# An antibody Fv against Snakin-1

The binder covers a largely helical face of Snakin-1, a small, cysteine-rich plant peptide, together with an extended stretch near its N terminus. This surface mixes acidic and basic side chains with exposed hydrophobic ones.

Target sequence: MNSQYYIYPINSTDFCDSKCAVRCSKAGVQDRCLKYCGICCEKCHCVPSGTFGHKDECPCYRDMKNSKGKSKCP

Starting Fv: VH: QVQLQQSGAELVRPGTSVKVSCKASGYFSRRNRIEWIKQRPGQGLEWIGVIQIGKGLTNYNEKFRVKATLTADKSSSTAYMQLSSLTSDDSAVYFCARIAFAYWGQGTLVTVSA VL: DIVMTQAAPSVPVTPGESVSISCRSSKSIPLGKYSPGLFWFLQRPGQSPQVLIYRISERFSGVPDRFSGSGSGTAFTLRISRVEAEDVGVYYCMQRNDEQNTFGSGTRLEIK

Predicted starting complex, target first:
């Protein structure tokens, strides 16, 4: 079930939390931004700089798609 | 938006317990961790512990392991801290924080007075 | 069991000048790519703390570039150039690892 919460490396979780807080600081729907930024960062271990753009810094993050084939990561 | 709203000030007597709350609005996931921090009047910050809301998993500063009990209600997105066997040393403002300390509640003043 | 020391309890500064605030740890702070490292917070009078710097040197969103963090090992510095009146408050360092978070004792920035 949900036995994994403190199994994840704390470093990786904190890295993503900090990076996504910055990335999503100017988002119109901040909670949705934080959700998807977190998901993408945990997979890719990278978040683009700034609050938008710069996705070439993180190819994994840039290239993730949702079920409709659209960009998944903010 | 992402907010942490803490419960109101408490005036309590020594030897009793108090339970304060921290309600998260906006972004909420089962991975959410709520940190608790103590600040005595005119003093610095002390980390109390953390609760991960989904499973209720906790980790404490050993100094507070007996004094503080962290719990959560997932359905209301609320974390709680109970302080037991209160003494004047427990008089402080208690903050909650989340998302690697990027978001802080406004603090709850607890005053322990005979 | 890491102790974080801020040797200066207060630092007076003239507006427009620069100031450095020091923080030392009793144990080396890891430098890994994903290590949470060291944080700097500002608590203005009557307010909750706010994060300024994370991962030793990375500025949080909205923090002016006149704030900079540096350091490694056991010695860390927050530098504030061109100090403004709104910078008044108490500055805390904090180390974060898998087990504990530990704040420094705080350094109050005061305008002369």
């Amino acid at each position: 079930m949900n036995s994994q919460y403190y199994i994840y490396p704390i470093n990786s979780t904190d890295f993503c939390d900090s990076k996504c807080a910055v990335r999503c600081s100017k988002a119109g729907v901040q909670d949705r931004c934080l959700k998807y930024c977190g998901i993408c960062c945990e997979k890719c271990h990278c978040v683009p700089s700034g609050t938008f753009g710069h996705k070439d810094e993180c190819p994994c993050y840039r290239d993730m798609k949702n079920s409709k084939g659209k960009s998944k990561c903010p | 938006q992402v907010q942490l709203q803490q419960s109101g000030a408490e005036l309590v007597r020594p030897g009793t317990s108090v339970k304060v709350s921290c309600k998260a609005s906006g972004y909420f996931s089962r991975r959410n961790r709520i940190e608790w921090i103590k600040q005595r009047p005119g003093q610095g910050l002390e980390w109390i512990g953390v609760i991960q809301i989904g499973k209720g998993l906790t980790n404490y500063n050993e100094k507070f392991r007996v004094k503080a009990t962290l719990t959560a209600d997932k359905s209301s997105s609320t974390a709680y801290m109970q302080l037991s066997s209160l003494t004047s040393d427990d008089s402080a403002v208690y903050f909650c924080a989340r998302i690697a300390f990027a978001y802080w509640g406004q603090g709850t003043l607890v005053t322990v007075s005979a | 069991d890491i102790v974080m020391t801020q040797a200066a309890p207060s630092v007076p500064v003239t507006p427009g000048e620069s100031v450095s605030i020091s923080c030392r740890s009793s144990k080396s702070i890891p430098l890994g790519k994903y290590s949470p490292g060291l944080f700097w917070f500002l608590q203005r009078p009557g307010q909750s703390p706010q994060v300024l710097i994370y991962r030793i040197s990375e500025r949080f969103s909205g923090v002016p570039d006149r704030f900079s963090g540096s350091g490694s090992g056991t010695a860390f510095t927050l530098r504030i150039s061109r100090v403004e009146a709104e910078d008044v408050g108490v500055y805390y360092c904090m180390q974060r690892n898998d087990e504990q978070n530990t704040f420094g004792s705080g350094t109050r920035l005061e305008i002369k």

Residues are numbered sequentially along each chain, without an antibody numbering scheme. All structures here are computed, and every effect reflects a model's rating of the predicted interface rather than a measurement.

At the outset, the heavy chain reaches target Y6, I10, D14, D17, Q30, K35 and E42. The light chain lies along the target helix from D14 to V22 and touches the neighbouring loops. Each mutant is built on the current lead, initially the starting Fv, and compared with it.

## The heavy-chain loops

Heavy-chain R30→T/I51→L is predicted to be neutral. Position 30, in CDR-H1, has no stable target contact with either side chain, and the new leucine in CDR-H2 only grazes target Y8. Both sites appear peripheral to binding, and the starting Fv remains the current lead.

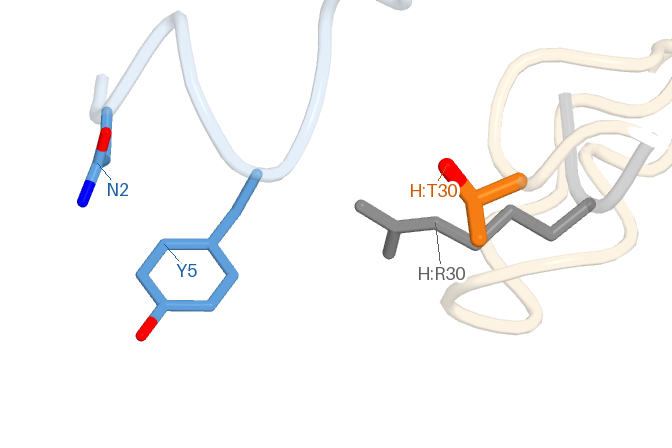
Heavy-chain R30→T with target N2 and Y5; close-ups show the old side chain in gray, the new one in orange and target residues in blue. Only one of the repeated predictions is pictured each time, with dashes for its possible hydrogen bonds; some don't hold up in repeat predictions, and the text doesn't count them.

Heavy-chain I99→L/light-chain N97→T is expected to enhance affinity. In CDR-H3, the isoleucine lies against target D17, while the leucine touches both D17 and L34. The light-chain replacement, in CDR-L3, gives up a marginal contact with target I10. Leucine may fit the hydrophobic surface of L34 better, although isoleucine also reaches it in the previous mutant, so this explanation is tentative. Both replacements enter the current lead.

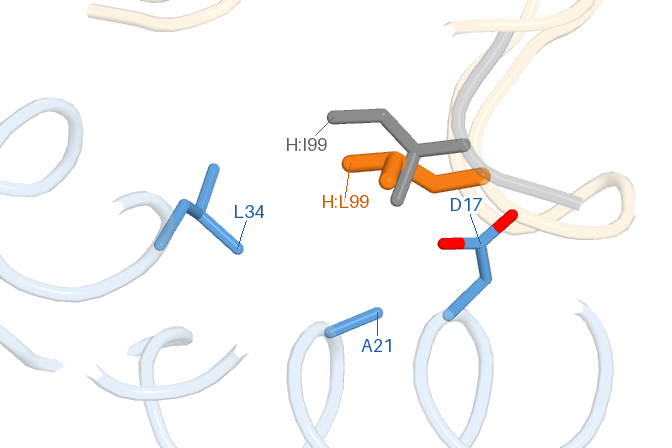
Heavy-chain I99→L with target D17, A21 and L34.

With heavy-chain Y27→V/light-chain R55→V, predicted affinity decreases sharply. The CDR-H1 tyrosine rests on target D31, L34 and K35, whereas valine retains only the backbone hydrogen bond to D31. In CDR-L2, removing the arginine takes a positive charge away from target K19 but also loses the contact with F15. The short valines probably leave too much surface uncovered for any relief of repulsion to compensate.

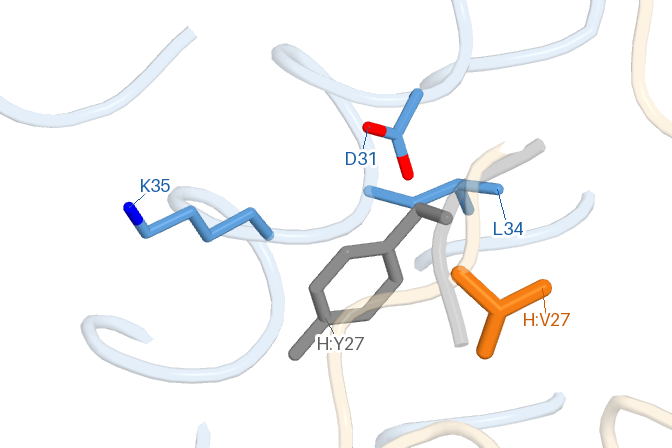
Heavy-chain Y27→V with target D31, L34 and K35.

Heavy-chain L57→D/A100→P comes out far behind in the prediction. Position 57, in CDR-H2, still meets target Y6, and position 100, in CDR-H3, still brushes D14, D17 and S18, so the contacts do not explain the loss. Aspartate may be costly to shield from water against an aromatic ring, or proline may strain the loop.

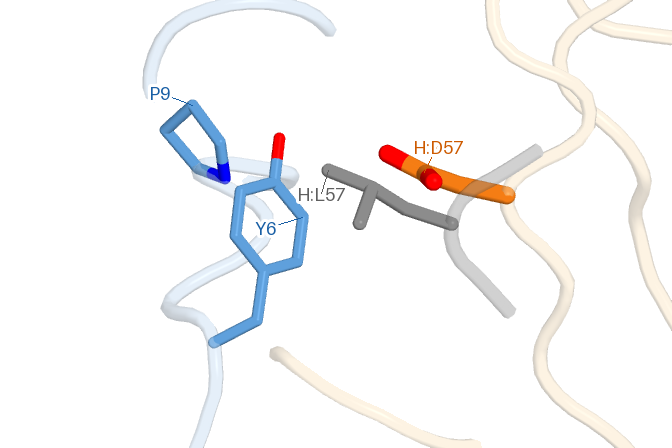
Heavy-chain L57→D with target Y6 and P9.

Predicted affinity is much lower for heavy-chain L99→I/light-chain Y34→G. The restored isoleucine contacts target D17, A21 and L34, so little seems lost there. In CDR-L1, however, the tyrosine lies against target F15 and H45, and glycine barely reaches F15. Losing the ring and loosening the loop is a plausible cause, though the reversion at position 99 may contribute.

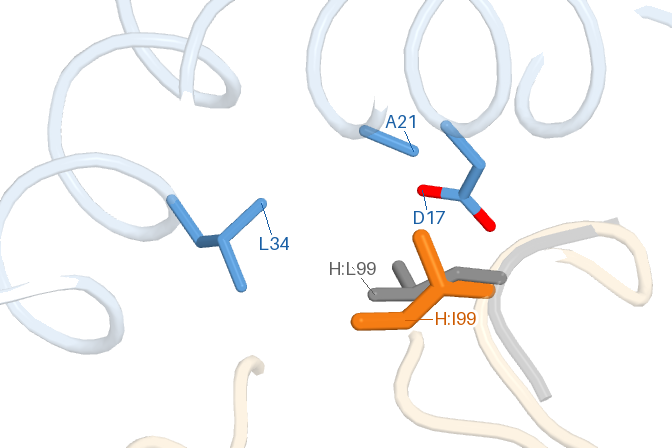
Heavy-chain L99→I with target D17, A21 and L34.

## The acidic patch and its surroundings

Heavy-chain R31→Q/light-chain R96→F is predicted to be strongly deleterious. The CDR-H1 arginine forms a salt bridge with target E42, and the CDR-L3 arginine forms one with D14. Glutamine instead hydrogen-bonds to target T13, while phenylalanine touches D14 without balancing its charge. These acidic residues seem to prefer cationic partners, but the two bridges disappear together and their contributions cannot be separated.

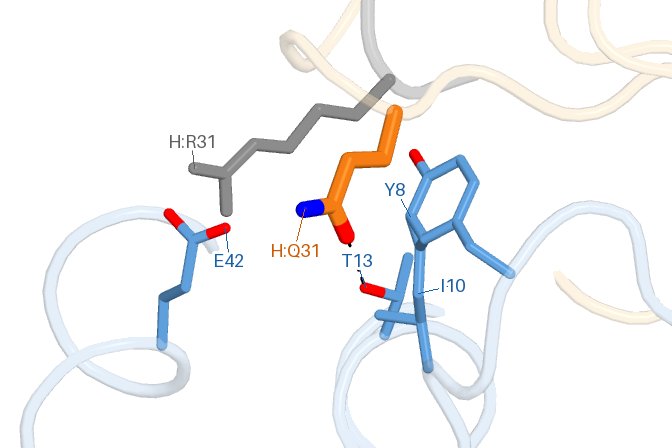
Heavy-chain R31→Q with target Y8, I10, T13 and E42.

For heavy-chain N59→Y/A100→Y, predicted affinity decreases. The tyrosine at CDR-H2 position 59 turns glancing contacts with target Y6 and Y8 into closer packing, and the one at position 100 presses on D14. Meanwhile, light-chain P36 and R96 lose their packing against D14. A large ring at position 100 may crowd out existing partners, so that added contact brings no net benefit.

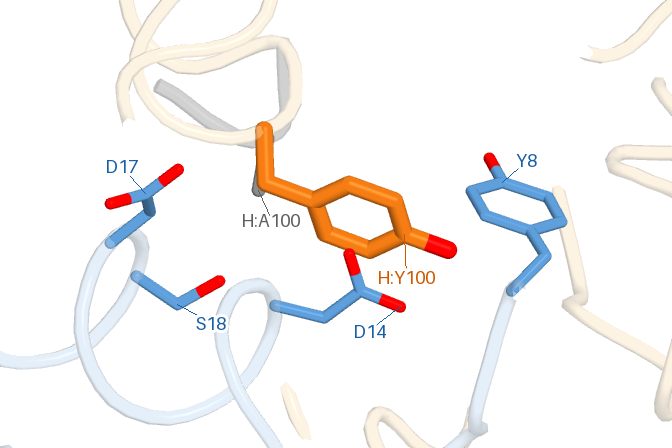
Heavy-chain A100→Y with target Y8, D14, D17 and S18.

Heavy-chain Y27→F/light-chain R55→Y is expected to reduce affinity. Phenylalanine keeps the contacts with target D31 and K35 but no longer reaches L34. The light-chain tyrosine leaves target F15 for S18 and K19, donating or accepting a hydrogen bond at S18. As with the valines, contacts with L34 and F15 are lost. The smaller penalty here is consistent with large side chains preserving more of the interface.

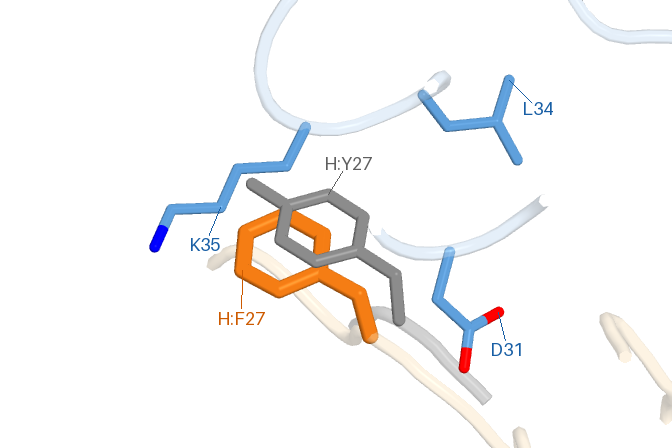
Heavy-chain Y27→F with target D31, L34 and K35.

Heavy-chain R31→H/light-chain F60→L comes out behind in the prediction. Histidine, which is mostly uncharged at neutral pH, offers target E42 a hydrogen bond in place of the salt bridge. In CDR-L2, phenylalanine covers target A21 and V22, whereas leucine reaches only V22. Each replacement preserves a reduced version of the original interaction, and either could account for the decline.

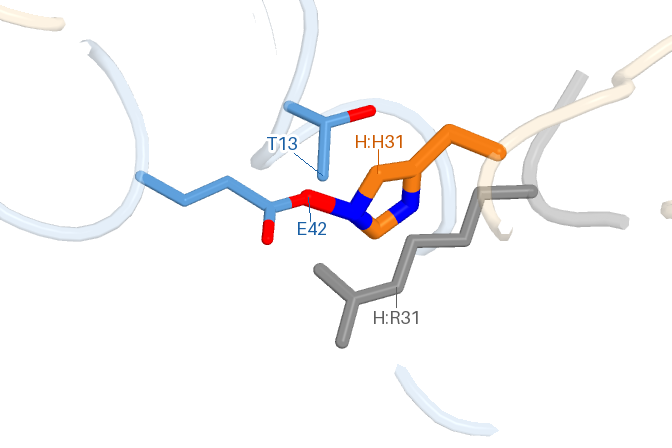
Heavy-chain R31→H with target T13 and E42.

## Along the central helix

With heavy-chain Y103→S/light-chain P36→H, predicted affinity is far lower. Serine cannot maintain the hydrogen bond from the CDR-H3 tyrosine to target Q30. In CDR-L1, histidine keeps the proline's contact with target D14 and adds a hydrogen bond to N11, but heavy-chain L99 loses its contact with D17. Removing the tyrosine, inserting the bulkier histidine, or both may disturb how the helix is seated.

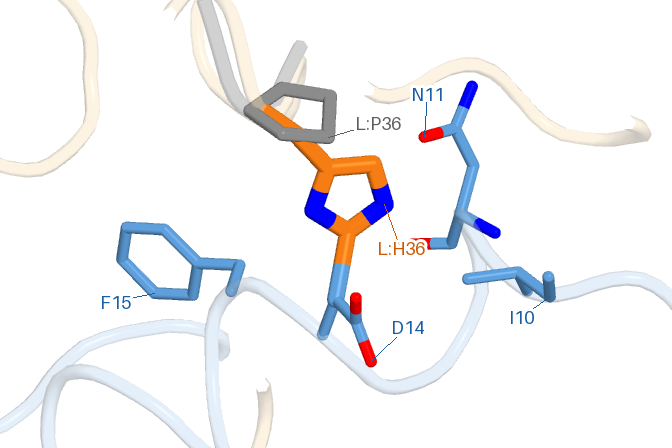
Light-chain P36→H with target I10, N11, D14 and F15.

Heavy-chain E35→D/light-chain F60→I is expected to reduce affinity greatly. Isoleucine scarcely touches target V22 and misses A21, and light-chain R55 loses its contact with F15. Like leucine, it covers this small hydrophobic patch less fully than phenylalanine. Heavy-chain position 35, in CDR-H1, has no lasting target contact in either form, although shortening it could matter within the Fv.

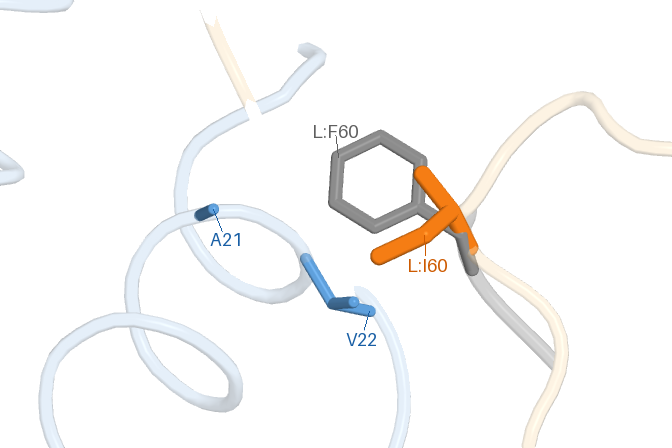
Light-chain F60→I with target A21 and V22.

For heavy-chain R33→K/light-chain P36→N, predicted affinity increases. The CDR-H1 arginine contacts target Y8, I10 and T13 and forms a salt bridge with D17. Lysine exchanges these interactions for hydrogen bonds to T13 and the I10 backbone. Asparagine stays against target D14 and adds hydrogen bonds to its backbone and to S18, which a proline side chain cannot do. Heavy-chain W47 and light-chain R96 also gain contacts with I10. This new polar network may outweigh the lost bridge, though neither replacement can be credited alone. The pair is carried forward in the current lead.

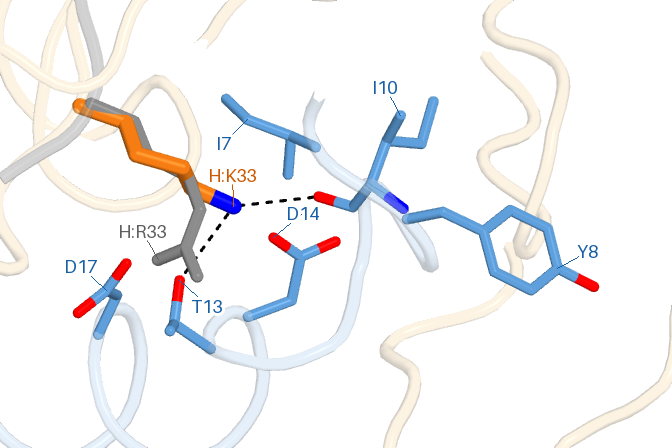
Heavy-chain R33→K with target I7, Y8, I10, T13, D14 and D17.

## The edges of the interface

Heavy-chain L57→Y/Y103→T is predicted to be deleterious. At position 57, packing moves from target Y5 and Y6 to Y6 and Y8. Threonine at position 103, like serine before it, fails to reach target Q30. The recurrence suggests that a hydroxyl group is useful here only on a side chain long enough to deliver it.

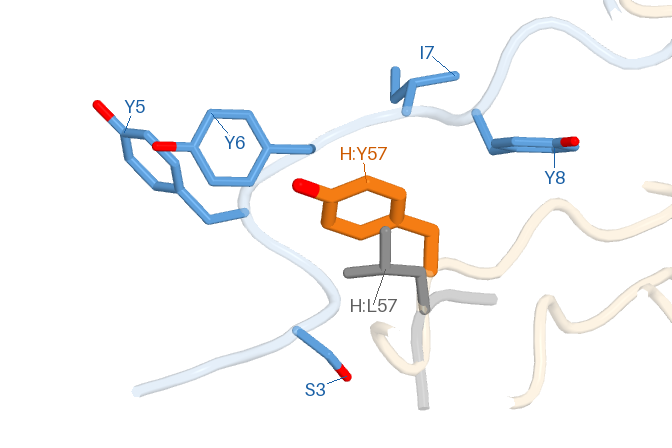
Heavy-chain L57→Y with target S3, Y5, Y6, I7 and Y8.

Predicted affinity is essentially unchanged by heavy-chain L57→I/light-chain S61→M. Isoleucine keeps target Y6 and trades Y5 for I7. In CDR-L2, methionine gives up the serine's hydrogen bond to target S25 but lies against V22, S25 and T51. Both sites may tolerate these nonpolar alternatives, or their effects may cancel. The current lead stays as it is.

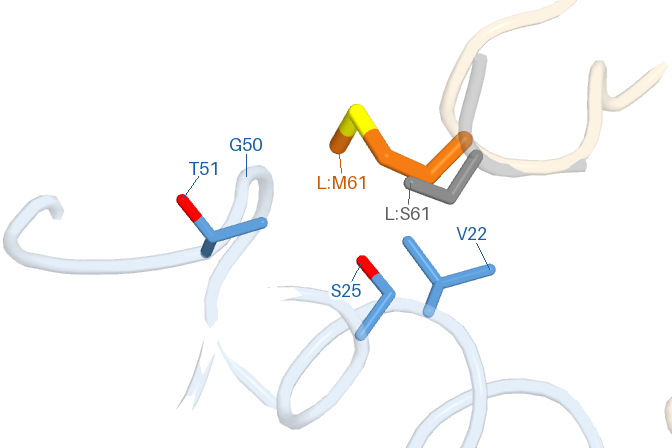
Light-chain S61→M with target V22, S25, G50 and T51.

Light-chain Y54→Q/D98→V falls far behind in the prediction. The framework tyrosine spans target S18, K19 and V22, while glutamine engages only S18, with a hydrogen bond to its backbone. In CDR-L3, valine keeps the contact with target P9, but the backbone hydrogen bond moves from I10 to N11. The binding pose shifts, and several other contacts are lost, including the bond from light-chain N36 to the target D14 backbone. The original residues may help hold the Fv in register.

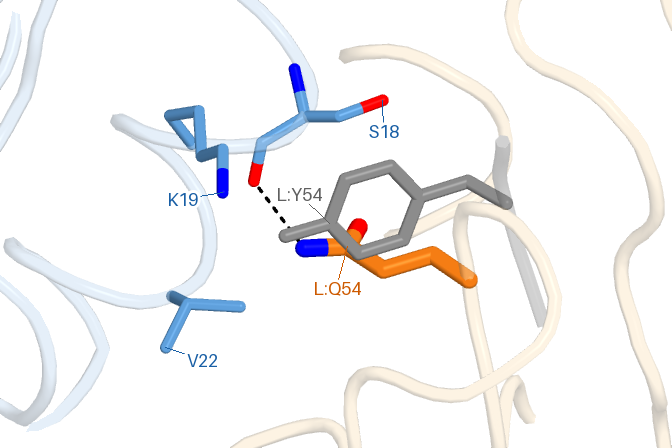
Light-chain Y54→Q with target S18, K19 and V22.

Heavy-chain G26→A/light-chain F39→L leaves predicted affinity about the same. Alanine in CDR-H1 skims target D31 just as glycine does, and leucine in CDR-L1 drops a faint contact with S18. Nearby, light-chain N36 lets go of target D14 while light-chain Y34 gains contacts with S12 and F15, perhaps in compensation. Neither replacement is kept.

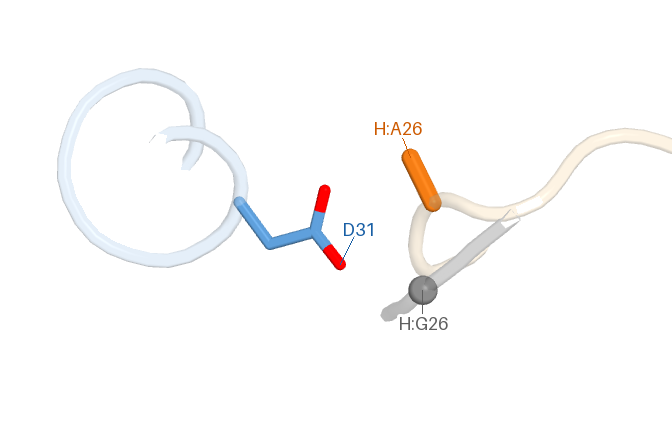
Heavy-chain G26→A with target D31.

With light-chain S61→D/D98→N, predicted affinity is lower. Aspartate at position 61 keeps the hydrogen bond to target S25 and gains a salt bridge with K26, but leaves V22. Asparagine at position 98 loses both the P9 contact and the backbone pairing with I10. An exposed salt bridge may be worth less than these losses, and both replacements tried at position 98 coincide with loss of the I10 bond.

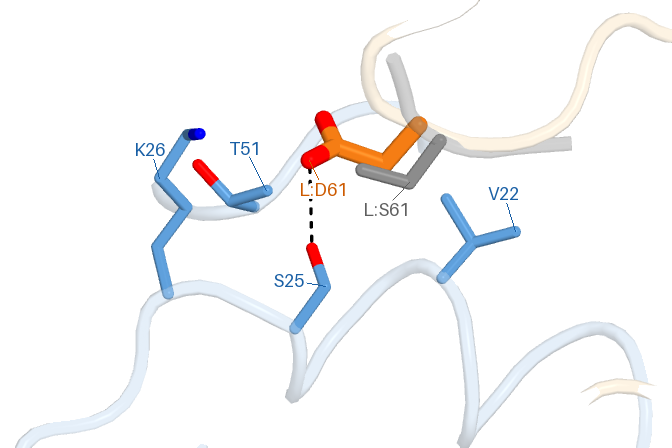
Light-chain S61→D with target V22, S25, K26 and T51.

## The interface as a whole

The best design carries heavy-chain R33→K/I99→L and light-chain P36→N/N97→T. Its predicted affinity is much higher than that of the starting Fv, and its interface is modelled with confidence.

Final Fv: VH: QVQLQQSGAELVRPGTSVKVSCKASGYFSRRNKIEWIKQRPGQGLEWIGVIQIGKGLTNYNEKFRVKATLTADKSSSTAYMQLSSLTSDDSAVYFCARLAFAYWGQGTLVTVSA VL: DIVMTQAAPSVPVTPGESVSISCRSSKSIPLGKYSNGLFWFLQRPGQSPQVLIYRISERFSGVPDRFSGSGSGTAFTLRISRVEAEDVGVYYCMQRTDEQNTFGSGTRLEIK

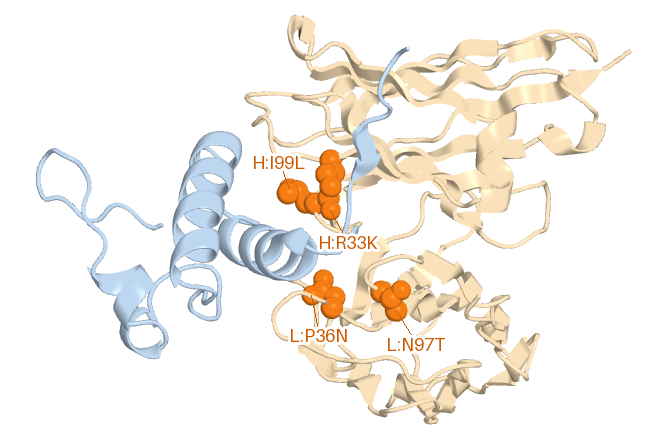
The whole final complex, with the target in pale blue, the binder in pale orange and side chains that differ from the start as orange spheres.

Because the replacements come in pairs, the preferences at single positions are inferences. The predictions favor arginines at heavy-chain 31 and light-chain 96, opposite target E42 and D14. Near the start of the central helix, they favor the combination of heavy-chain K33 and light-chain N36, which hydrogen-bond to target I10, T13, D14 and S18. Light-chain D98 pairs with the I10 backbone, and light-chain R55 covers F15.

Around this polar centre, the predictions favor broad aromatic side chains: heavy-chain Y27 against target K35, heavy-chain Y103 reaching Q30, light-chain Y34 against H45, and light-chain Y54 and F60 over the helix around V22. Aliphatic residues suit heavy-chain 99, beside target D17 and L34, and heavy-chain 57, beside Y6.

The changes to avoid, by the same predictions, are shrinking those aromatics, neutralizing the arginines that face E42 and D14, replacing light-chain D98, and putting proline or a large ring at heavy-chain 100.